# Designing a minibinder against a Yersinia adhesin

A phenylalanine sits on a loop of our target, an adhesin from Yersinia, with a lysine-rich helix and an arginine nearby. Against this site we place a helical minibinder of 92 residues. Every structure and binding effect here is inferred by computation, not observed in an experiment.

The target: MLAGLFLPGKKVPDVGAIIVSDRIAFSTKQLDKKFKHAADFDVVTTKKNSETLKQYETAIKNHIDDTTTFEKGTYGFVKDSKVFFNPTTNNAVVIGKSGEFITGFKVIPGTPQYDNLMKNGVLR

The starting binder: MERRRRELEREAERRFRELRREIKRRLEEIRRRGGDISGLRQDYDDANDVLDDIYEEFKRALRRDPGVDAGKYYERADYVVEAFLKQAKLYD

In silico complex, binder last:
């Protein structure tokens, strides 16, 4: 499925955009702030601590490394951001221009938000 | 320098409060019409999160340098509000 080398800014032909999760910059502050979405990535817990924040980070990395995840559009609130969408889970992860993790959540089919992402390439 | 820093911070606080009120009013207008707006509510929460980030970045920059260009932070905040209002139009 995956073919060849992953290079910054380079896409694998005919298989869509693939990003290496090791190049994503995670901040504890952003993970903490966005932990409200962790259940969308199967991090189901009532506790927010260093362990569960790490679980959320790992889940985001797994989403990015999933071969069905592809680049689709931008996040409307952050200029030049990129959205990495998985059509199996309907999860989206937003990565900023400099490679920083911004947010991740499930986009619900049948909503205007889902339709806008699919039709116009804009998440939010 | 302390007086100027406080004045700029108070001005930014008023500006961001006004922006938050604007998106809140729009959300409430749509909510009153009924229907499922859970997606737009998420958009609203995220817009406020980004506005908070911008405001906090401004405060940190201001502490480091009272000559910081407040205008570029206001431009970013306006961009967020405009993006939210576009999302709200999907419910028209």
């Amino acid at each position: 499925m995956l073919a060849g080398l992953f290079l910054p800014g380079k896409k694998v032909p005919d298989v869509g955009a693939i990003i290496v999760s090791d190049r994503i910059a995670f901040s504890t502050k952003q993970l903490d702030k966005k932990f409200k979405h962790a259940a969308d990535f199967d991090v189901v817990t009532t506790k927010k601590n260093s362990e569960t924040l790490k679980q959320y980070e790992t889940a985001i990395k797994n989403h990015i490394d999933d071969t069905t995840t592809f680049e689709k559009g931008t996040y409307g609130f952050v200029k030049d951001s990129k959205v990495f969408f998985n059509p199996t889970t309907n999860n989206a992860v937003v990565i900023g221009k400099s490679g920083e993790f911004i947010t991740g959540f499930k986009v619900i089919p049948g909503t205007p938000q889902y339709d806008n992402l699919m039709k116009n390439g804009v998440l939010r | 320098m302390e007086r100027r820093r406080r004045e700029l911070e108070r001005e930014a606080e008023r500006r961001f409060r006004e922006l938050r009120r604007e998106i809140k009013r729009r959300l409430e207008e749509i909510r009153r019409r009924g229907g499922d707006i859970s997606g737009l509510r998420q958009d609203y929460d995220d817009a406020n999160d980004v506005l908070d980030d911008i405001y906090e970045e401004f405060k940190r920059a201001l502490r480091r340098d009272p000559g910081v260009d407040a205008g570029k932070y206001y431009e970013r905040a306006d961009y967020v509000v405009e993006a939210f209002l576009k999302q709200a139009k999907l419910y028209d």

The binder's second and third helices meet around that phenylalanine, the target's Phe77. We compare each variant with the best design so far, which we call the template. Changed residues always belong to the binder, and the partners they touch belong to the target.

## 1. Tyr91 to Arg

Tyr91, on the third helix, rests against the target's Pro112 and hydrogen-bonds to Gln113. Once arginine is in the sequence, predicted affinity is lower, so we keep the template.

Arginine still touches Pro112, but the hydrogen bond goes, as does the salt bridge from the binder's Asp43 to the target's Arg124. An aromatic ring probably suits this proline better than a flexible, charged chain.

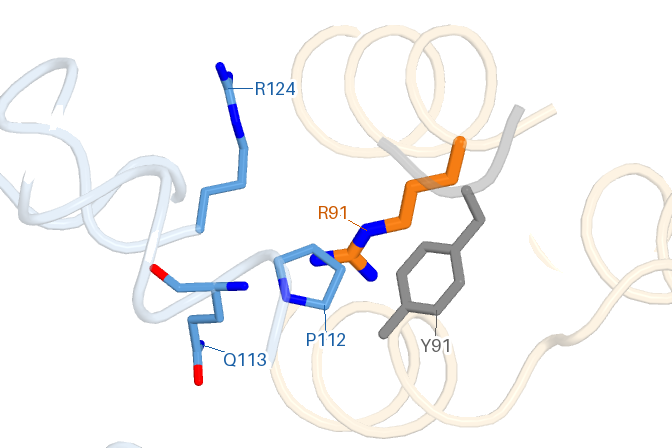
Tyr91 to Arg beside Pro112, Gln113 and Arg124, with the old side chain gray, the new one orange and target residues blue. Only one of the repeated predictions is pictured each time, with dashes for its possible hydrogen bonds; the text follows the consensus of the predictions, so the two can differ.

## 2. Leu40 to Tyr, Asp43 to Glu, Asp46 to Glu

On the second helix, Leu40 grazes the target's Gln113, and Asp43 hydrogen-bonds to it. Asp46 meets Tyr75 and Phe77, and both aspartates pair with Arg124. Versus the template, this variant is predicted to be the weaker binder, and we drop it.

Tyr40 finds no lasting partner. Glu46 reaches Lys34, His37, Thr103 and Phe105, but neither glutamate keeps its bridge to Arg124. The longer acids may fit that arginine poorly, though we cannot separate the changes.

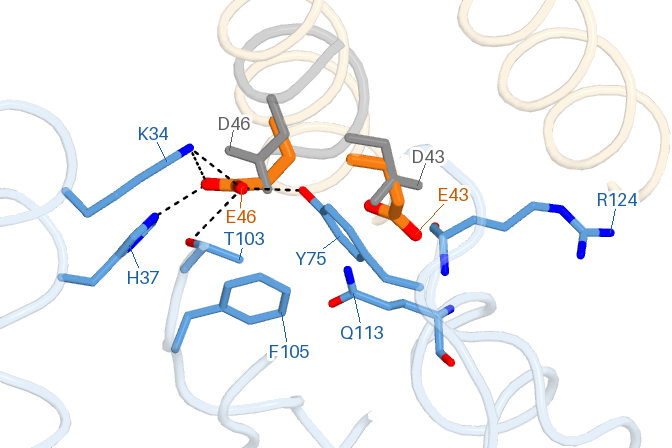
Asp43 to Glu and Asp46 to Glu, with the target's Lys34, His37, Tyr75, Thr103, Phe105, Gln113 and Arg124.

## 3. Leu90 to Tyr

Leu90, near the end of the third helix, lies against the target's Pro112 and Asn116. For the tyrosine variant, the computed strength of binding holds about steady, and the template stays.

The ring touches only Pro112, while the binder's Gln87 trades Arg124 for Asn116. The extra bulk seems to rearrange contacts without net benefit.

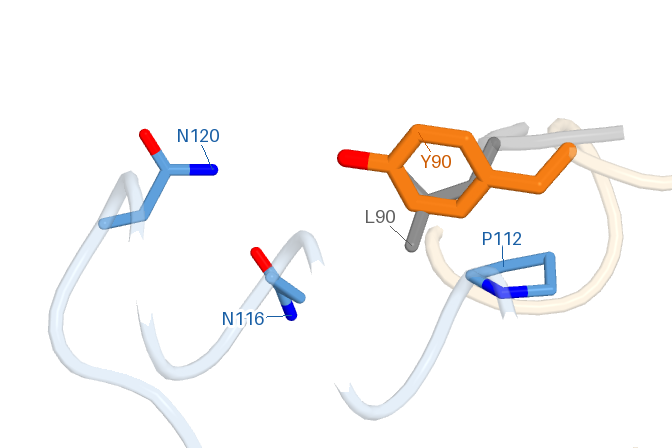
Leu90 to Tyr near the target's Pro112, Asn116 and Asn120.

## 4. Ala47 to Glu, Asp52 to Glu, Leu90 to Val

Ala47 sits against the target's Phe77, Asp52 brushes Lys33, and Leu90 meets Pro112 and Asn116. With these changes, the binder is predicted to bind far less tightly, and we discard them.

The complex has no reliable modelled arrangement, so we cannot read new contacts. Forcing a charge against Phe77 is a plausible cause, but only a guess.

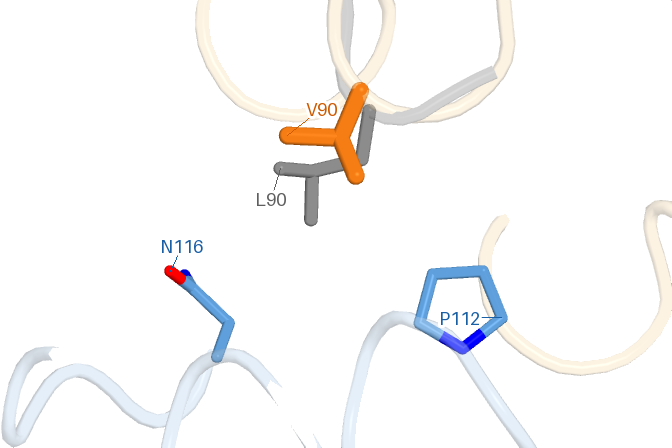
Leu90 to Val, overlaid on the template's pose, with the target's Pro112 and Asn116.

## 5. Ala83 to Gly

Ala83, on the third helix, presses its methyl group against the target's Phe77. Once glycine is in the sequence, affinity is expected to be higher, and this becomes our template.

Gly83 only skims Gly76 and Phe77, but the binder's Tyr79 now reaches Phe77. Glycine usually costs a helix some stability; here, removing the methyl may let the target's loop settle closer.

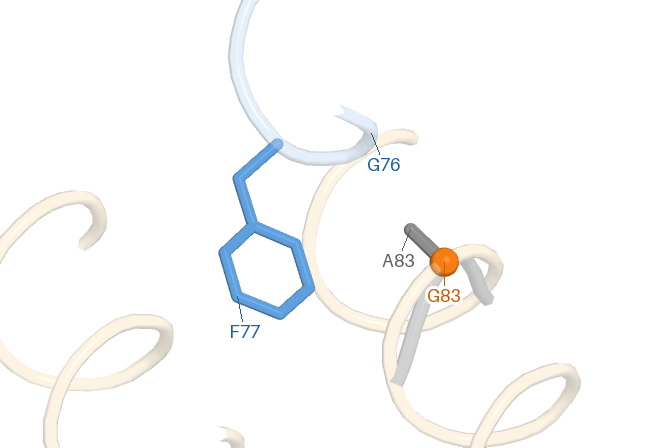
Ala83 to Gly opposite the target's Gly76 and Phe77.

## 6. Asp53 to Asn

Asp53, on the second helix, forms a salt bridge with the target's Lys33. Versus the template, the asparagine variant is modelled as a much weaker binder, so we leave it aside.

Asn53 hydrogen-bonds to Gln30 and Lys33, while the binder's Asp43, further along, loses its hold on Gln113. Giving up a negative charge beside the lysines may be costly in this particular sequence, though the local contacts hardly explain so large a drop.

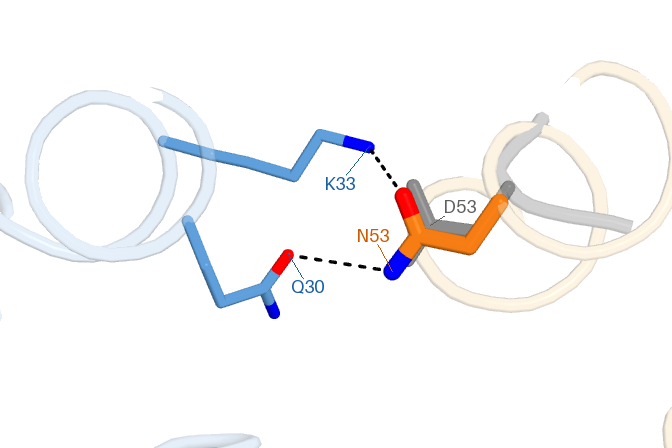
Asp53 to Asn with the target's Gln30 and Lys33.

## 7. Gly83 to Glu

Gly83 makes only glancing contact with the target's Gly76 and Phe77. For the glutamate variant, the predicted strength of binding shrinks, so glycine stays.

Glu83 touches Phe77 and bridges to Arg124, but the binder's Asp43 again loses Gln113. A new salt bridge need not be a net gain. Since glycine outperforms both alanine and glutamate, this spot probably needs room.

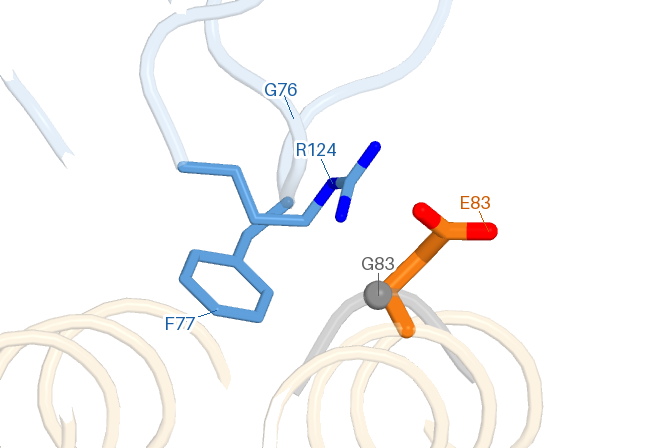
Gly83 to Glu with the target's Gly76, Phe77 and Arg124.

## 8. Gln42 to Glu, Val80 to Ala, Gln87 to Phe

Gln42, on the second helix, is just within reach of the target's Arg124. On the third, Val80 touches Phe77 and Gln87 leans on Arg124. With these changes, the binder is predicted to bind more tightly, and all three enter the template.

Glu42 remains marginal, and Ala80 keeps Phe77. Phe87 spreads across Pro112, Gln113, Asn116 and Arg124. That broader nonpolar cover is an attractive explanation, but no change is tested alone.

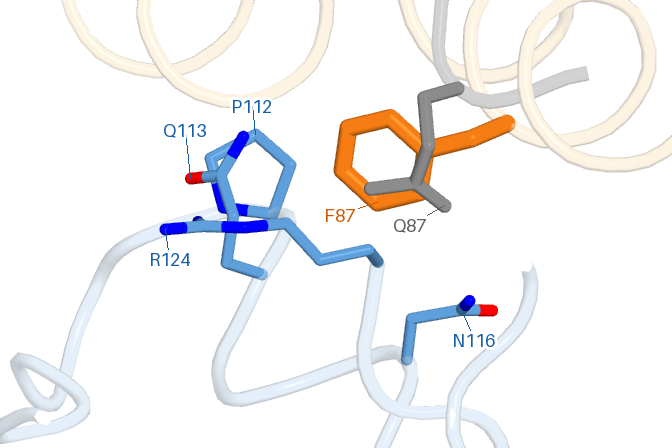
Gln87 to Phe among the target's Pro112, Gln113, Asn116 and Arg124.

## 9. Tyr44 to Glu, Asp53 to Asn, Glu56 to Asp

All three lie on the second helix. Tyr44 and Glu56 have no lasting target partners, while Asp53 pairs with Lys33. Once these changes are in the sequence, computed affinity is higher, and we have a new template.

Glu44 stays clear of the target, Asn53 hydrogen-bonds to Gln30 and Lys33, and Asp56 bridges to Lys29. Notice that Asn53 alone fares badly in an earlier template. The new bridge or the added acid may compensate for its missing charge, so context seems to matter.

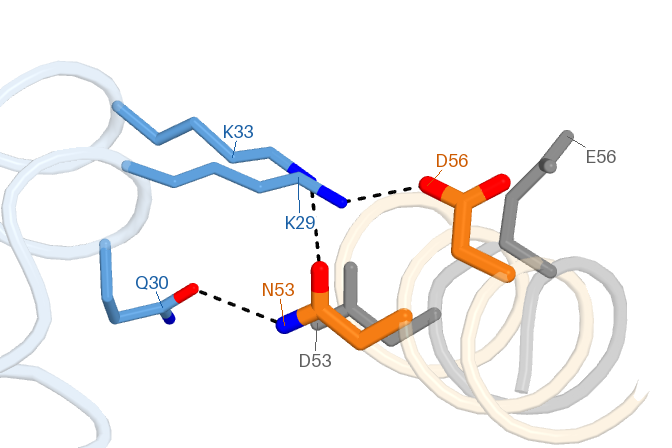
Asp53 to Asn and Glu56 to Asp facing the target's Lys29, Gln30 and Lys33.

## 10. Asp45 to Met, Phe87 to Met, Leu90 to Ala

Asp45, on the second helix, grazes the target's Lys36. Phe87 covers Pro112, Gln113, Asn116 and Arg124, and Leu90 touches Asn116. Versus the template, this variant is predicted to be about equally good, so the template stands.

Met45 lies against Lys36, Met87 keeps the ring's partners, and Ala90 meets Pro112. The binder's Glu42 loses a bridge it has formed with Arg124. Small gains and losses may cancel.

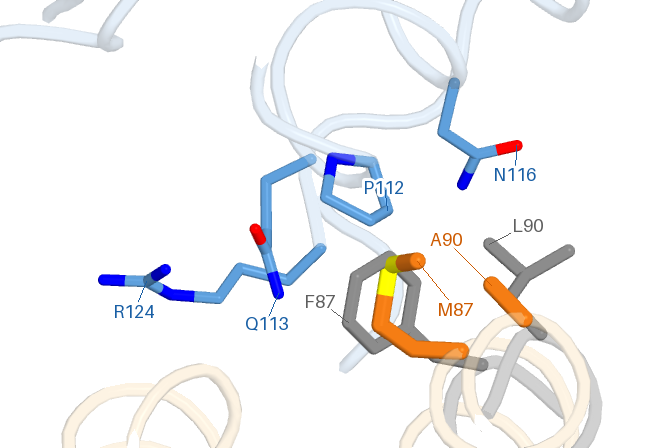
Phe87 to Met and Leu90 to Ala with the target's Pro112, Gln113, Asn116 and Arg124.

## 11. Phe87 to Met

Now we change only Phe87, the ring spanning the target's Pro112, Gln113, Asn116 and Arg124. For the methionine variant, the modelled strength of binding persists, and we retain phenylalanine.

Met87 keeps those partners except Asn116. This suggests that nonpolar bulk matters here more than aromaticity.

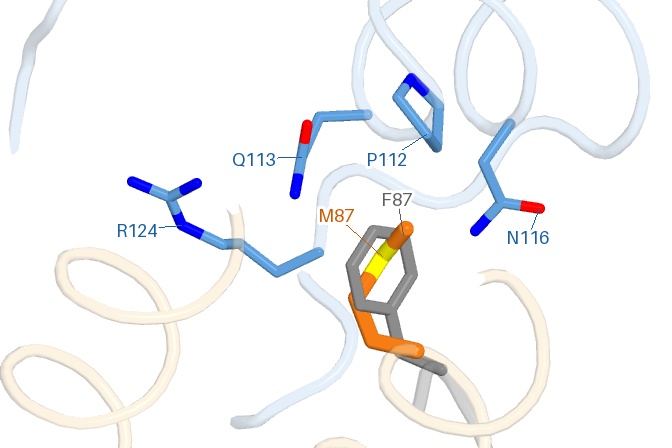
Phe87 to Met against the target's Pro112, Gln113, Asn116 and Arg124.

## 12. Asp46 to Ser, Ala47 to Val, Tyr91 to Met

Asp46 bridges the target's Lys34 and Arg124 and, like Ala47, touches Phe77. Tyr91 meets Pro112 and Gln113. With these changes, the binder is expected to bind less tightly, and we pass over them.

Ser46 and Val47 still touch Phe77, and Met91 keeps Pro112. But serine cannot form the salt bridges, and Met91 lacks the hydrogen bond to Gln113. Either loss could contribute.

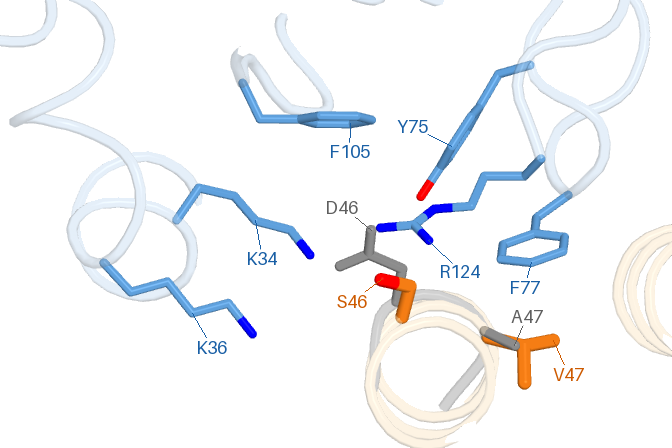
Asp46 to Ser and Ala47 to Val, with the target's Lys34, Lys36, Tyr75, Phe77, Phe105 and Arg124.

## 13. Glu42 to Asp, Asp49 to Glu, Phe84 to Tyr

Glu42 pairs with the target's Arg124, and Asp49, on the same helix, with Lys33 and Lys34. Phe84, on the third, meets Phe77. Once these changes are in the sequence, predicted affinity is lower, so the template remains.

Asp42 loses its partner, Glu49 swaps Lys33 for Lys36, and Tyr84 keeps Phe77. The charges are unchanged, so the reach of each acid may matter, though the added hydroxyl could also contribute.

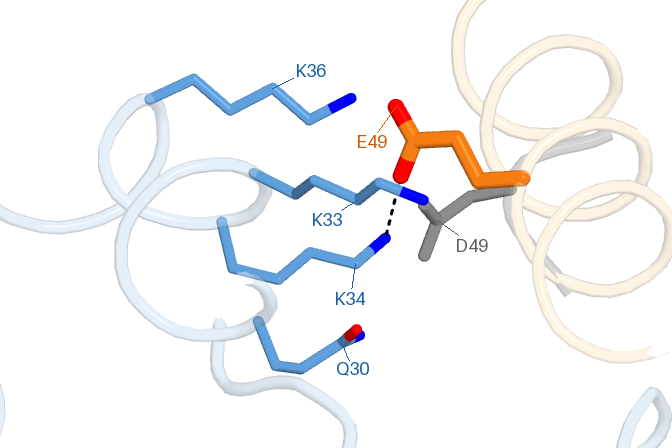
Asp49 to Glu beside the target's Gln30, Lys33, Lys34 and Lys36.

## 14. Gly39 to Phe, Val50 to Phe, Leu90 to Ala

On the second helix, Gly39's backbone hydrogen-bonds to the target's Gln113, and Val50 nestles against Phe77 and Val78. Leu90 touches Asn116. Versus the template, this variant is computed to be a far weaker binder, and we reject it.

Phe39 adds Pro112, Phe50 adds Tyr75 and Ile102, and Ala90 loses contact. Meanwhile the binder's Asp49 lets go of Lys34, and its Asn53 of Gln30. Since Ala90 is tolerated in variant 10, we suspect the rings disturb the helix's fit.

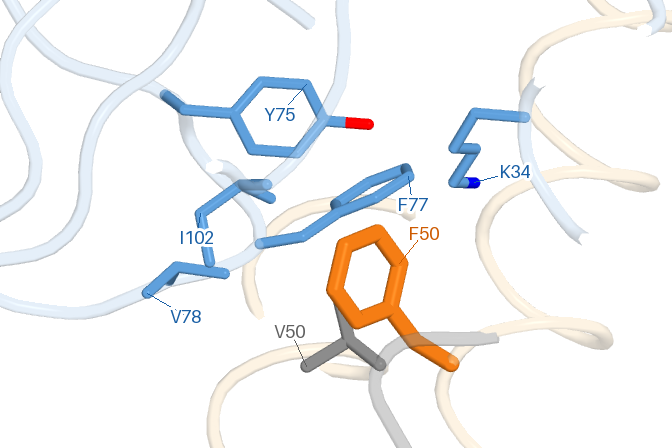
Val50 to Phe with the target's Lys34, Tyr75, Phe77, Val78 and Ile102.

## 15. Glu42 to Asp, Ala80 to Leu, Leu90 to Arg

Glu42 bridges to the target's Arg124, Ala80 touches Phe77, and Leu90 meets Asn116. For this variant, the predicted strength of binding falls, and we keep the template.

Asp42 turns to Lys36, Leu80 keeps Phe77, and Arg90 adds a hydrogen bond to Arg124's backbone. However, the binder's Gly39 and Asp43 both lose Gln113, which may outweigh that gain.

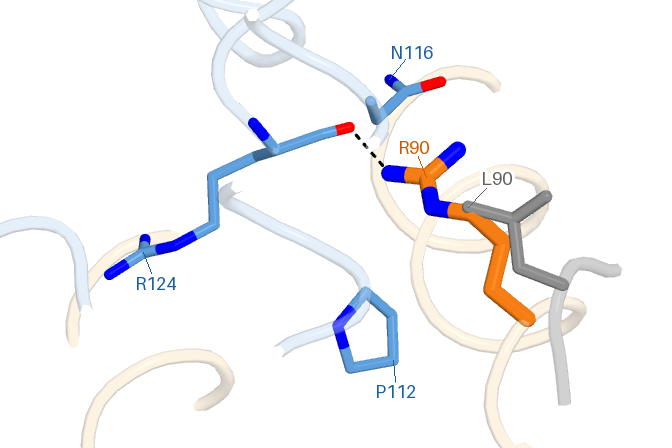
Leu90 to Arg with the target's Pro112, Asn116 and Arg124.

## 16. Glu42 to Leu, Phe84 to His, Phe87 to Met

Glu42 pairs with the target's Arg124, Phe84 contacts Phe77, and Phe87 covers the patch around Pro112. With these changes, the binder is predicted to bind much less tightly, and none is kept.

No dependable binding geometry emerges. Met87 is tolerated alone, so suspicion falls on the lost acid, the more polar histidine beside Phe77, or both.

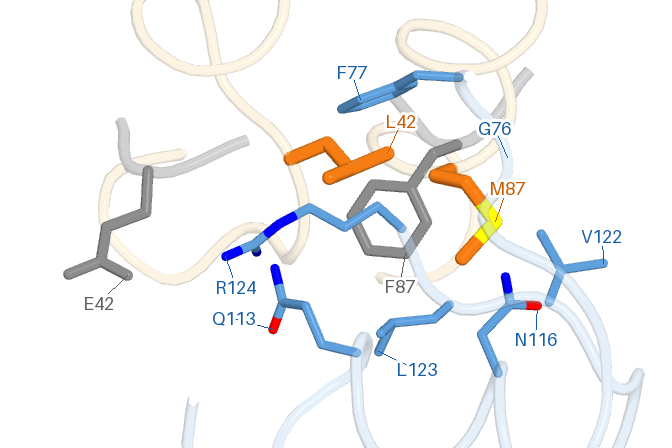
Phe87 to Met and Glu42 to Leu, overlaid on the template's pose, with the target's Gly76, Phe77, Gln113, Asn116, Val122, Leu123 and Arg124.

## 17. Tyr79 to Glu

The binder's Tyr79, on the third helix, lies along the target's Phe77, Val78 and Lys79. Once glutamate is in the sequence, affinity is expected to be lower, so tyrosine stays.

Glu79 forms a salt bridge with Lys79 but gives up Phe77 and Val78. An exposed charge pair probably cannot repay that lost nonpolar contact.

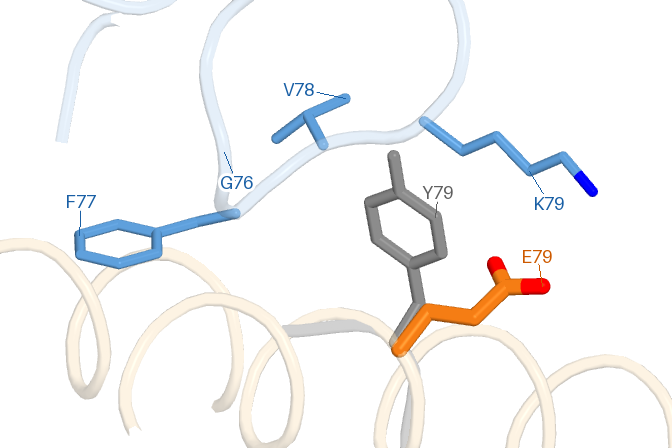
Tyr79 to Glu with the target's Gly76, Phe77, Val78 and Lys79.

## What this target wants

Our best design is variant 9, which also inherits the changes of variants 5 and 8. It is predicted to bind far better than the start, with a confidently modelled interface.

Its sequence: MERRRRELEREAERRFRELRREIKRRLEEIRRRGGDISGLREDEDDANDVLDNIYDEFKRALRRDPGVDAGKYYERADYAVEGFLKFAKLYD

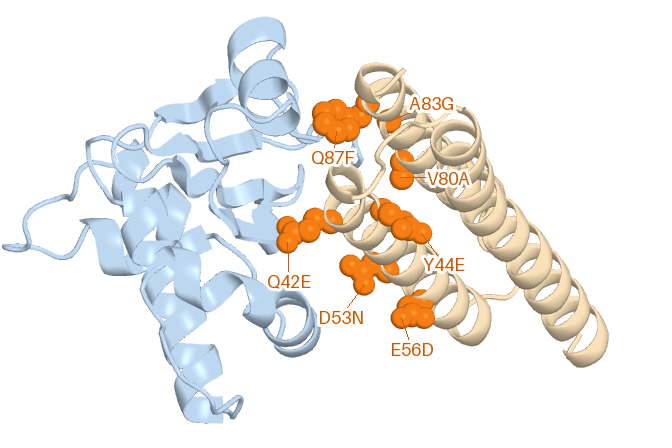
The final complex, with the target pale blue, the binder pale orange and side chains that differ from the start as orange spheres.

The predictions favor a snug, uncharged cradle for the target's Phe77: the binder's small Ala47, Val50 and Ala80, its aromatic Tyr79 and Phe84, and Gly83 to leave room. Beside the target's Pro112, they favor phenylalanine or methionine at binder position 87, and a Tyr91 that also hydrogen-bonds to Gln113. Position 90 appears more forgiving.

Along the second helix, they favor acids of suitable length. The binder's Glu42, Asp43 and Asp46 gather around the target's Arg124, while its Asp46, Asp49 and Asp56 meet the lysines. Asn53 is favored only in combination with other changes.

The predictions discourage placing charge or extra bulk against the target's Phe77, and stripping or resizing the acids around Arg124, although much of that evidence comes from combined changes. Above all, they favor judging each new contact by what it displaces.